# Nanobody variants against a DUF6966 domain-containing protein

The starting design was a 121-residue nanobody (VHH) that could not be placed with confidence on its target, a DUF6966 domain-containing protein from Pseudomonadota. All structures and changes in binding described here were predicted, not measured.

Target sequence: MGPKTQELVSVLDELASVLESDGNTYWSGWVLKVRARLLNSDYSGIELLLSAYGGMGSLNDVVLGQNNKDGVIEWKPEHTGLNERFTVLSSKAWELASAIKRSQ

Starting nanobody: EVQLVESGGGLVQAGGSLRLSCAASGFTKPIYFMDWYRQAPGKQRVVVASIDSGGDTRYSNSVKGRFTISRDNAKNTVYLQMNSLKPEDTAVYYCAADTLDGSTGIVTEYWGQGTQVTVSS

The predicted pose of the binder on its target:
């Protein structure tokens, strides 16, 4: 596994942890699926990950730190930090996956 | 023995509809995702629709508004309703299921054998 792919797996671990900590189990599970493919040297994981960016309802539209209670949105105290870390990790994952795809 | 059995493929004219089914059996862990993939001749297998155990769905841009994934948890079966079919939807369609070990983060993927969908103009 090349150094960019190793870095991507580490980023995906952190990304899944951030998503899971906020209860976003759909995207946490998706990220872990990508990670599983990469750990098995299945580089279809790169295309799977990149397919999650773009369009409405995509990974880059995710907002963390919200509780929806009977249609009323409440912010968790940690929401700013969660979203900042999510944005950094999500952007890094996209950059690494794009670089890996270009080198193929 | 884990099995995923697809059915419902066939030949259909453009503008027509098909409904694919995938029955899952033999799983000892809860299925986290059930997905439909397709592989057109000479192309990579790509995800078309996905549904998780909570019913949250995602679609590729090429099928949004035309395809609907649904799940019958009592039968452990996932469906793909395919409307307004186009010749470019011609592919082998594969059912996939994932299990997730939440304690280790290990995802195990299982695949069906595929069912041919051919859309004629």
């Amino acid at each position: 596994m090349g150094p960019k792919t190793q870095e991507l797996v580490s980023v995906l671990d952190e990304l899944a942890s951030v998503l899971e900590s906020d209860g976003n189990t759909y995207w946490s599970g998706w990220v872990l699926k990508v990670r599983a493919r990469l750990l098995n040297s299945d580089y279809s994981g790169i295309e799977l990950l990149l397919s999650a960016y773009g369009g409405m309802g995509s990974l880059n539209d995710v907002v963390l730190g919200q509780n929806n209670k009977d249609g009323v949105i409440e912010w968790k105290p940690e929401h700013t930090g969660l979203n900042e870390r999510f944005t950094v990790l999500s952007s890094k994952a996209w950059e690494l996956a794009s670089a890996i795809k270009r080198s193929q | 023995e884990v099995q995923l059995v697809e059915s419902g493929g066939g030949l259909v004219q453009a503008g027509g509809s098909l409904r694919l089914s995938c029955a899952a059996s033999g799983f000892t862990k809860p299925i986290y995702f059930m997905d439909w993939y397709r592989q057109a001749p000479g192309k990579q297998r790509v995800v078309v629709a996905s549904i998780d155990s909570g019913g949250d769905t995602r679609y590729s841009n090429s099928v949004k508004g035309r395809f609907t994934i649904s799940r019958d948890n009592a039968k452990n079966t996932v469906y793909l309703q395919m409307n307004s079919l186009k010749p470019e939807d011609t592919a082998v369609y594969y059912c996939a299921a994932d299990t997730l070990d939440g304690s280790t983060g290990i995802v195990t993927e299982y695949w069906g054998q595929g069912t041919q969908v051919t859309v004629s103009s």

Numbering runs sequentially along each chain, without an antibody scheme. All mutations were in the binder, and each candidate was built on and compared with the current lead, initially the starting design.

(1) The pair p.Asp35Tyr + p.Glu109Tyr replaced acidic residues in CDR1 and CDR3, neither with known contacts. The candidate scored below the starting design. Its placement was also uncertain, and the effects of the two mutations could not be separated.

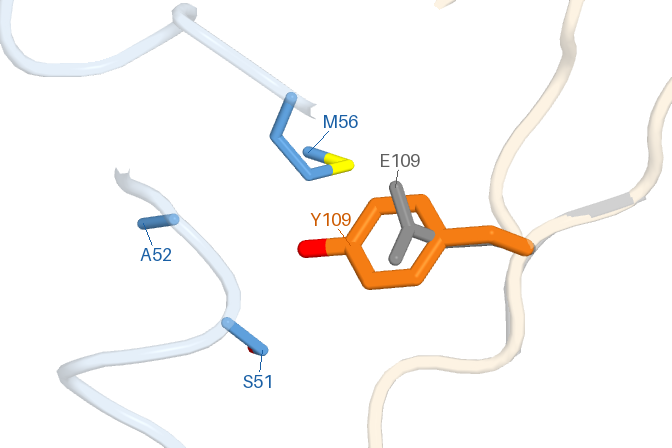
Mutation p.Glu109Tyr, with the old binder overlaid on the new pose, the old side chain gray, the new one orange, and target Ser51, Ala52 and Met56 blue. Only one of the repeated predictions is pictured each time, with dashes for its possible hydrogen bonds; some don't hold up in repeat predictions, and the text doesn't count them.

(2) In CDR2, p.Asp52Trp exchanged a small acid of undetermined contacts for a bulky aromatic. This was predicted to weaken binding. No reliable pose emerged to explain why.

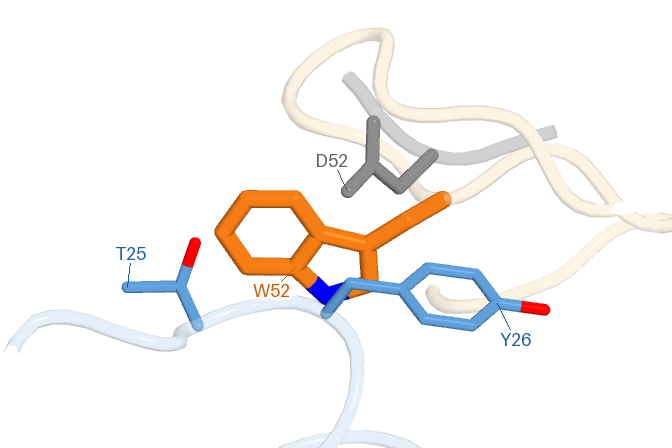
Mutation p.Asp52Trp with target Thr25 and Tyr26.

(3) Mutation p.Val107Ala trimmed a hydrophobic CDR3 residue whose partners were unresolved. It was computed to be unfavorable. Lost nonpolar surface was a possible cause, but the pose remained uncertain.

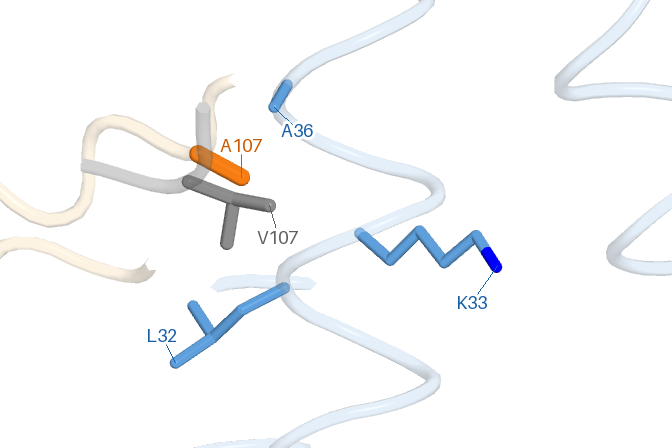
Mutation p.Val107Ala with target Leu32, Lys33 and Ala36.

(4) With p.Arg58Leu, a long, basic CDR2 residue with no assignable contacts became shorter and nonpolar. The candidate was predicted to bind worse. Leucine lacks arginine's hydrogen-bonding groups, although no dependable structure tied the result to them.

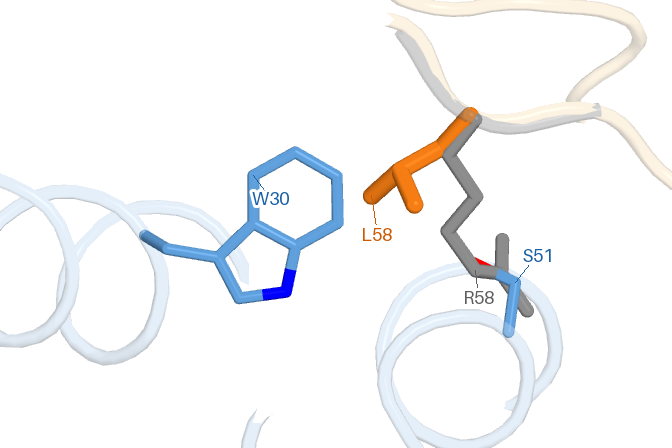
Overlay of p.Arg58Leu on the new pose, with target Trp30 and Ser51.

(5) Mutation p.Asp52Lys reversed the charge at a CDR2 position whose surroundings were still unknown. It scored below the current lead, and the complex was too uncertain to suggest a reason.

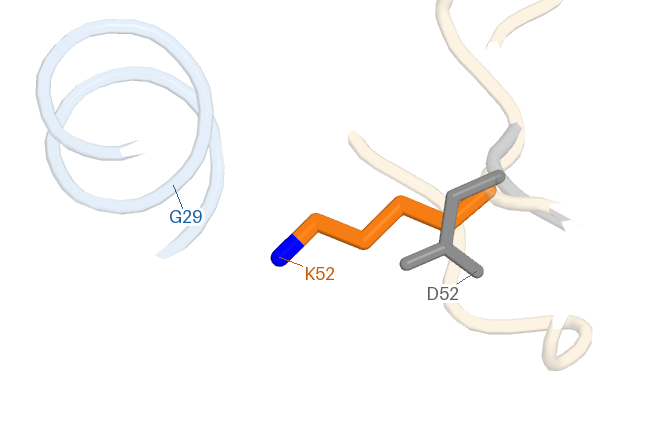
Overlay of p.Asp52Lys on the new pose, with target Gly29.

(6) In CDR1, p.Phe33Gln substituted a polar amide for an aromatic ring with no established partners. Weaker binding was predicted. The ring may have offered useful packing surface, but this candidate also lacked a trustworthy pose.

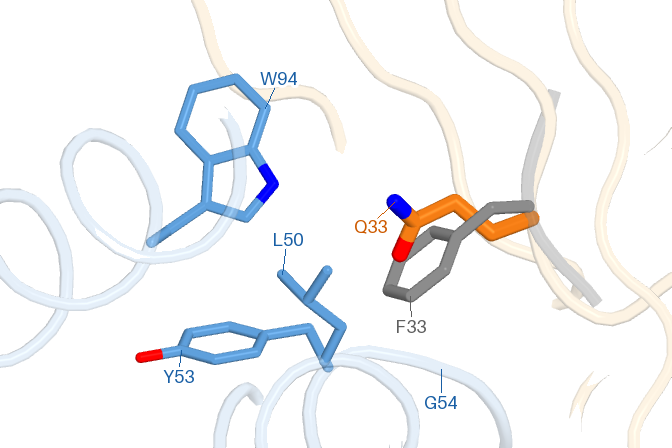
Overlay of p.Phe33Gln on the new pose, with target Leu50, Tyr53, Gly54 and Trp94.

(7) Mutation p.Gly102Arg added a long, positive side chain at a CDR3 glycine of undefined contacts. It was computed to be favorable, and the candidate became the current lead. The binder could now be placed, with Arg102 forming a salt bridge to target Glu20 and a hydrogen bond to the backbone of target Thr25. Pairing with this helical acid probably helped to anchor the loop.

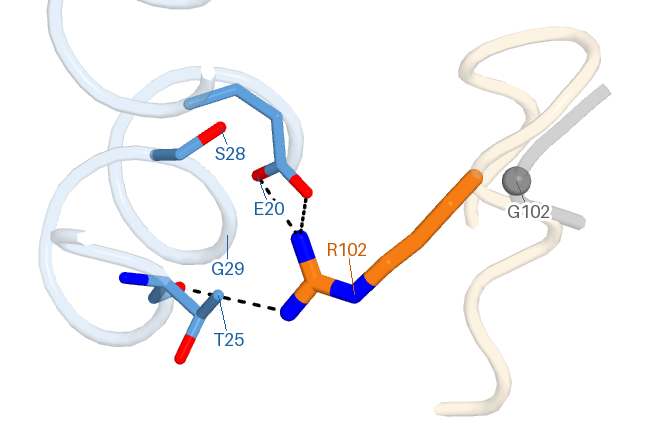
Mutation p.Gly102Arg with target Glu20, Thr25, Ser28 and Gly29.

(8) Also in CDR3, p.Gly105Trp replaced a glycine that only grazed target Arg35. The candidate was predicted to bind far better and was carried forward. Trp105 lay against target Asp13, Ala16, Leu32 and Arg35, and binder Arg102 gained a hydrogen bond to target Ser28. The broad indole probably covered helical surface that glycine had left exposed, outweighing the packing lost by binder Asn61 and Asp98.

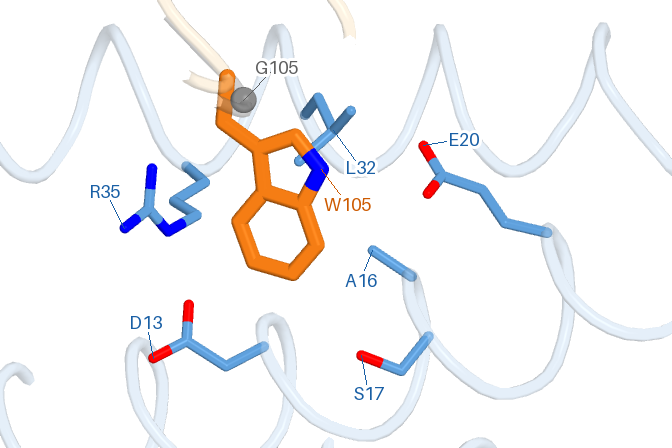
Mutation p.Gly105Trp with target Asp13, Ala16, Leu32 and Arg35.

(9) Mutation p.Val107Leu lengthened a CDR3 side chain that rested on target Leu32, Lys33 and Ala36. It scored below the current lead. Leucine kept target Leu32 and Lys33 but lost Ala36, while binder Arg102 lost its hydrogen bonds to target Thr25 and Ser28. The added bulk may have displaced the loop.

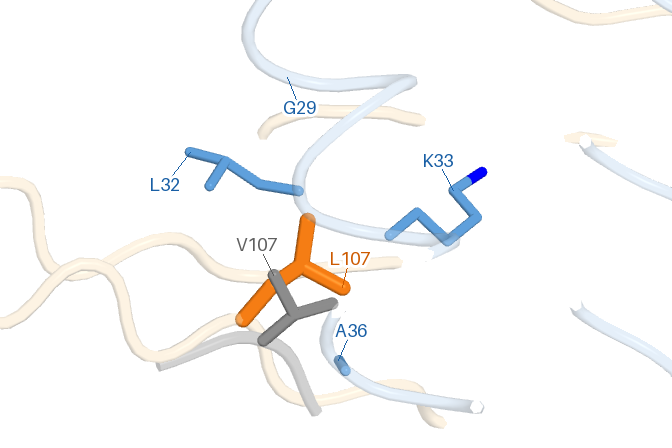
Mutation p.Val107Leu with target Gly29, Leu32, Lys33 and Ala36.

(10) On the same patch, p.Val107Ile added a carbon while preserving valine's β-branching. This was predicted to weaken binding. Isoleucine likewise lost target Ala36, and binder Glu109 no longer lay against target Lys33. Together with the alanine and leucine results, this suggested a site sized for valine.

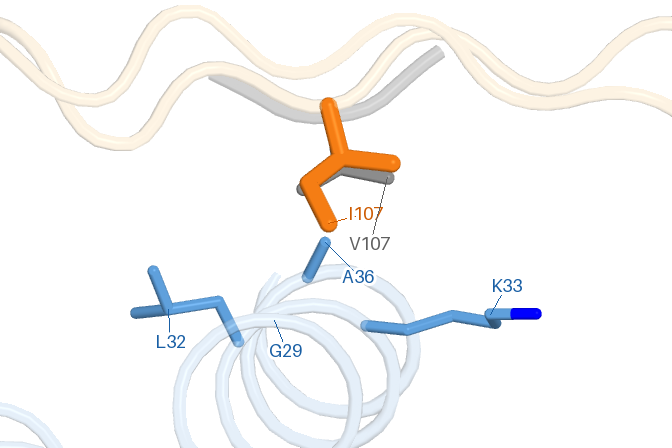
Mutation p.Val107Ile with target Gly29, Leu32, Lys33 and Ala36.

(11) The pair p.Ser50Arg + p.Leu100Tyr enlarged a CDR2 serine in marginal contact with target Tyr26 and Trp30, and a CDR3 leucine set against target Leu32. It was computed to be strongly unfavorable, and the binder could no longer be placed reliably. Crowding was plausible at either position, but neither could be singled out.

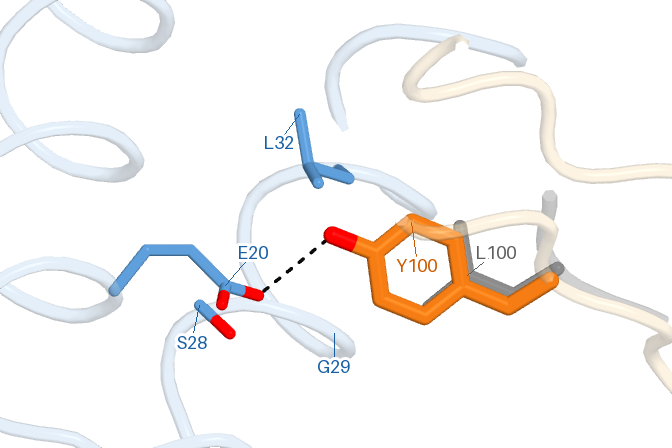
Mutation p.Leu100Tyr with target Glu20, Ser28, Gly29 and Leu32.

(12) In p.Asp52Tyr + p.Glu109Trp, two acids became aromatic. Binder Asp52 had touched target Tyr26, while Glu109 had lain against target Lys33 and Arg37, forming a salt bridge with the latter. The candidate scored above the current lead and replaced it. Tyr52 stayed on target Tyr26, Trp109 covered target Ala36, Arg37 and Asn40, and binder Asp98 gained a salt bridge to target Arg37. The interface may thus have gained aromatic packing while keeping that arginine paired, although this comparison could not apportion the credit.

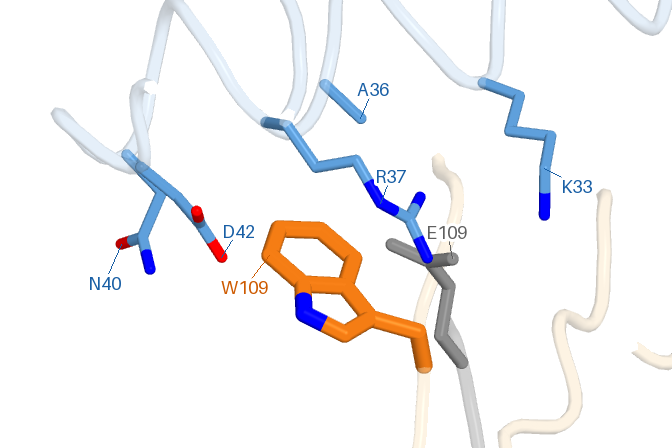
Mutation p.Glu109Trp with target Lys33, Ala36, Arg37 and Asn40.

(13) Mutation p.Trp109Glu removed the indole from target Ala36, Arg37 and Asn40, leaving binder Tyr52 in place. Much weaker binding was predicted. Glu109 recovered its salt bridge to target Arg37, but binder Asp98 lost its own, and the glutamate sat near the like-charged target Asp42. This isolated Trp109 as important to the lead, probably because it packed broadly without charge repulsion.

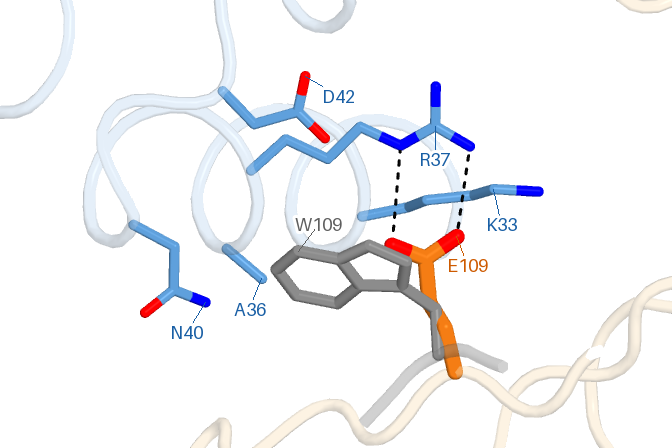
Mutation p.Trp109Glu with target Ala36, Arg37, Asn40 and Asp42.

(14) With p.Asp98Trp, a large aromatic replaced the CDR3 acid that formed salt bridges with target Lys33 and Arg37. The candidate scored far below the current lead and had no dependable pose. Lost charge pairing, added bulk or both were likely responsible.

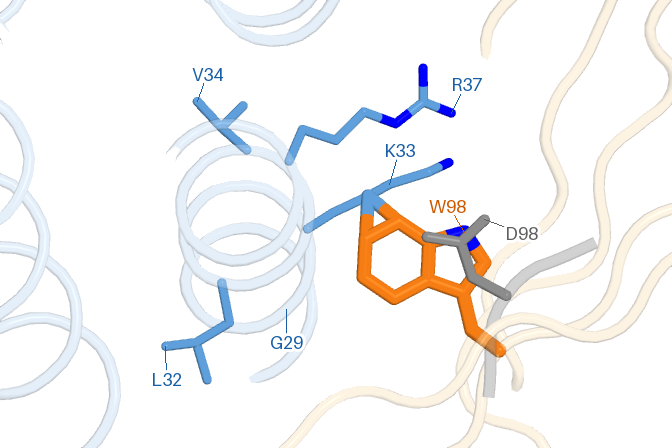
Mutation p.Asp98Trp with target Leu32, Lys33, Val34 and Arg37.

(15) The pair p.Ser50Pro + p.Trp109Glu changed a serine that brushed target Trp30 and the tryptophan spanning target Ala36, Arg37 and Asn40. The candidate was predicted to bind far worse. Pro50 packed against target Trp30, and Glu109 again replaced binder Asp98 as the partner of target Arg37. Because p.Trp109Glu alone had caused a large decline, the effect of proline remained unclear.

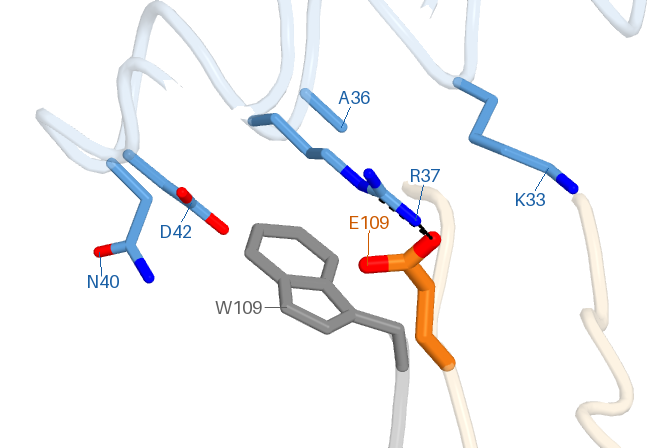
Mutation p.Trp109Glu with target Lys33, Ala36, Arg37, Asn40 and Asp42.

(16) Mutation p.Arg58Gln shortened and neutralized a CDR2 residue that lay against target Trp27 and Ala52 and hydrogen-bonded to the target backbone at Ser51 and Gly57. It was computed to be unfavorable. Glutamine retained target Trp27 and Gly57 but not Ser51 or Ala52, suggesting that arginine's reach was needed to span the site.

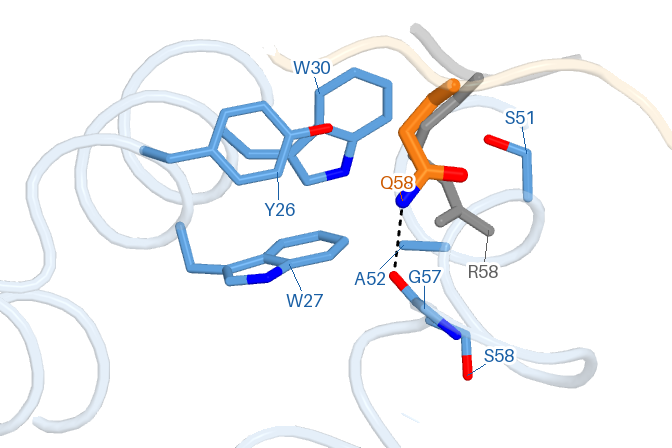
Mutation p.Arg58Gln with target Trp27, Ser51, Ala52 and Gly57.

(17) Mutation p.Arg58Ala cut the same arginine, with its packing and backbone hydrogen bonds, down to a methyl group. The candidate scored below the current lead. Ala58 only skimmed target Tyr26 and, as in the glutamine candidate, binder Trp105 lost a hydrogen bond to target Glu20. Leucine, glutamine and alanine thus all pointed to a preference for a long hydrogen-bond donor here.

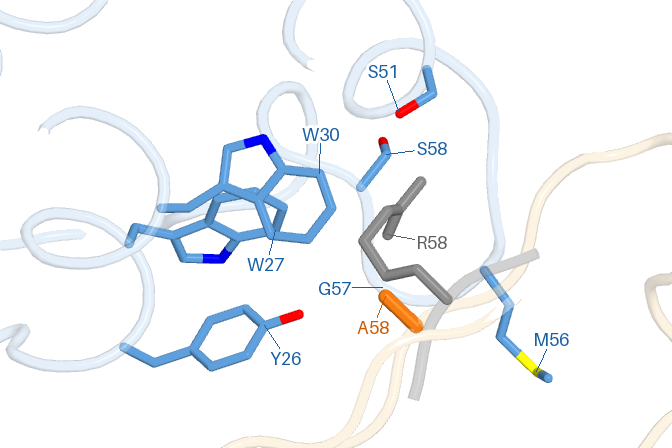
Mutation p.Arg58Ala with target Tyr26, Trp27, Ser51 and Gly57.

The highest-ranked design was candidate 12, which carried p.Asp52Tyr + p.Gly102Arg + p.Gly105Trp + p.Glu109Trp. It was predicted to bind far better than the starting design, with a confidently modelled interface.

Final nanobody: EVQLVESGGGLVQAGGSLRLSCAASGFTKPIYFMDWYRQAPGKQRVVVASIYSGGDTRYSNSVKGRFTISRDNAKNTVYLQMNSLKPEDTAVYYCAADTLDRSTWIVTWYWGQGTQVTVSS

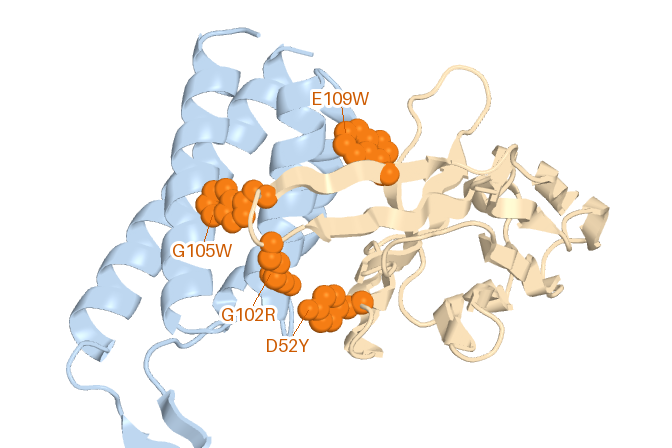
The final complex, with the target pale blue, the binder pale orange and the side chains that differ from the start as orange spheres.

Overall, the predictions favored a CDR3 that covered the target's helices with large aromatics and complemented their charges. Binder Trp105 occupied the surface around target Ala16, Leu32 and Arg35, and Trp109 that around target Ala36, Arg37 and Asn40. A positive residue at binder position 102 suited target Glu20, and an acid at 98 suited target Lys33 and Arg37. Compact, hydrophobic valine was preferred at 107, and in CDR2 a long arginine at 58 reached the target backbone. In the final model, binder Phe33 lay against target Tyr26, Trp30 and Lys33, binder Asp35 paired with target Lys33, and binder Leu100 touched target Leu32, although the last two positions were never varied alone. Binder Tyr52 had no demonstrated benefit of its own.

The predictions disfavored resizing binder Val107, shortening Arg58, replacing Phe33 with glutamine, enlarging positions 50 and 100 together, and placing an acid at 109 near target Asp42. Tryptophan or lysine at 52 was also unfavorable in the starting design. Aromatic bulk was favored where it appeared to find open helical surface, but not at the expense of the salt bridges of binder Asp98.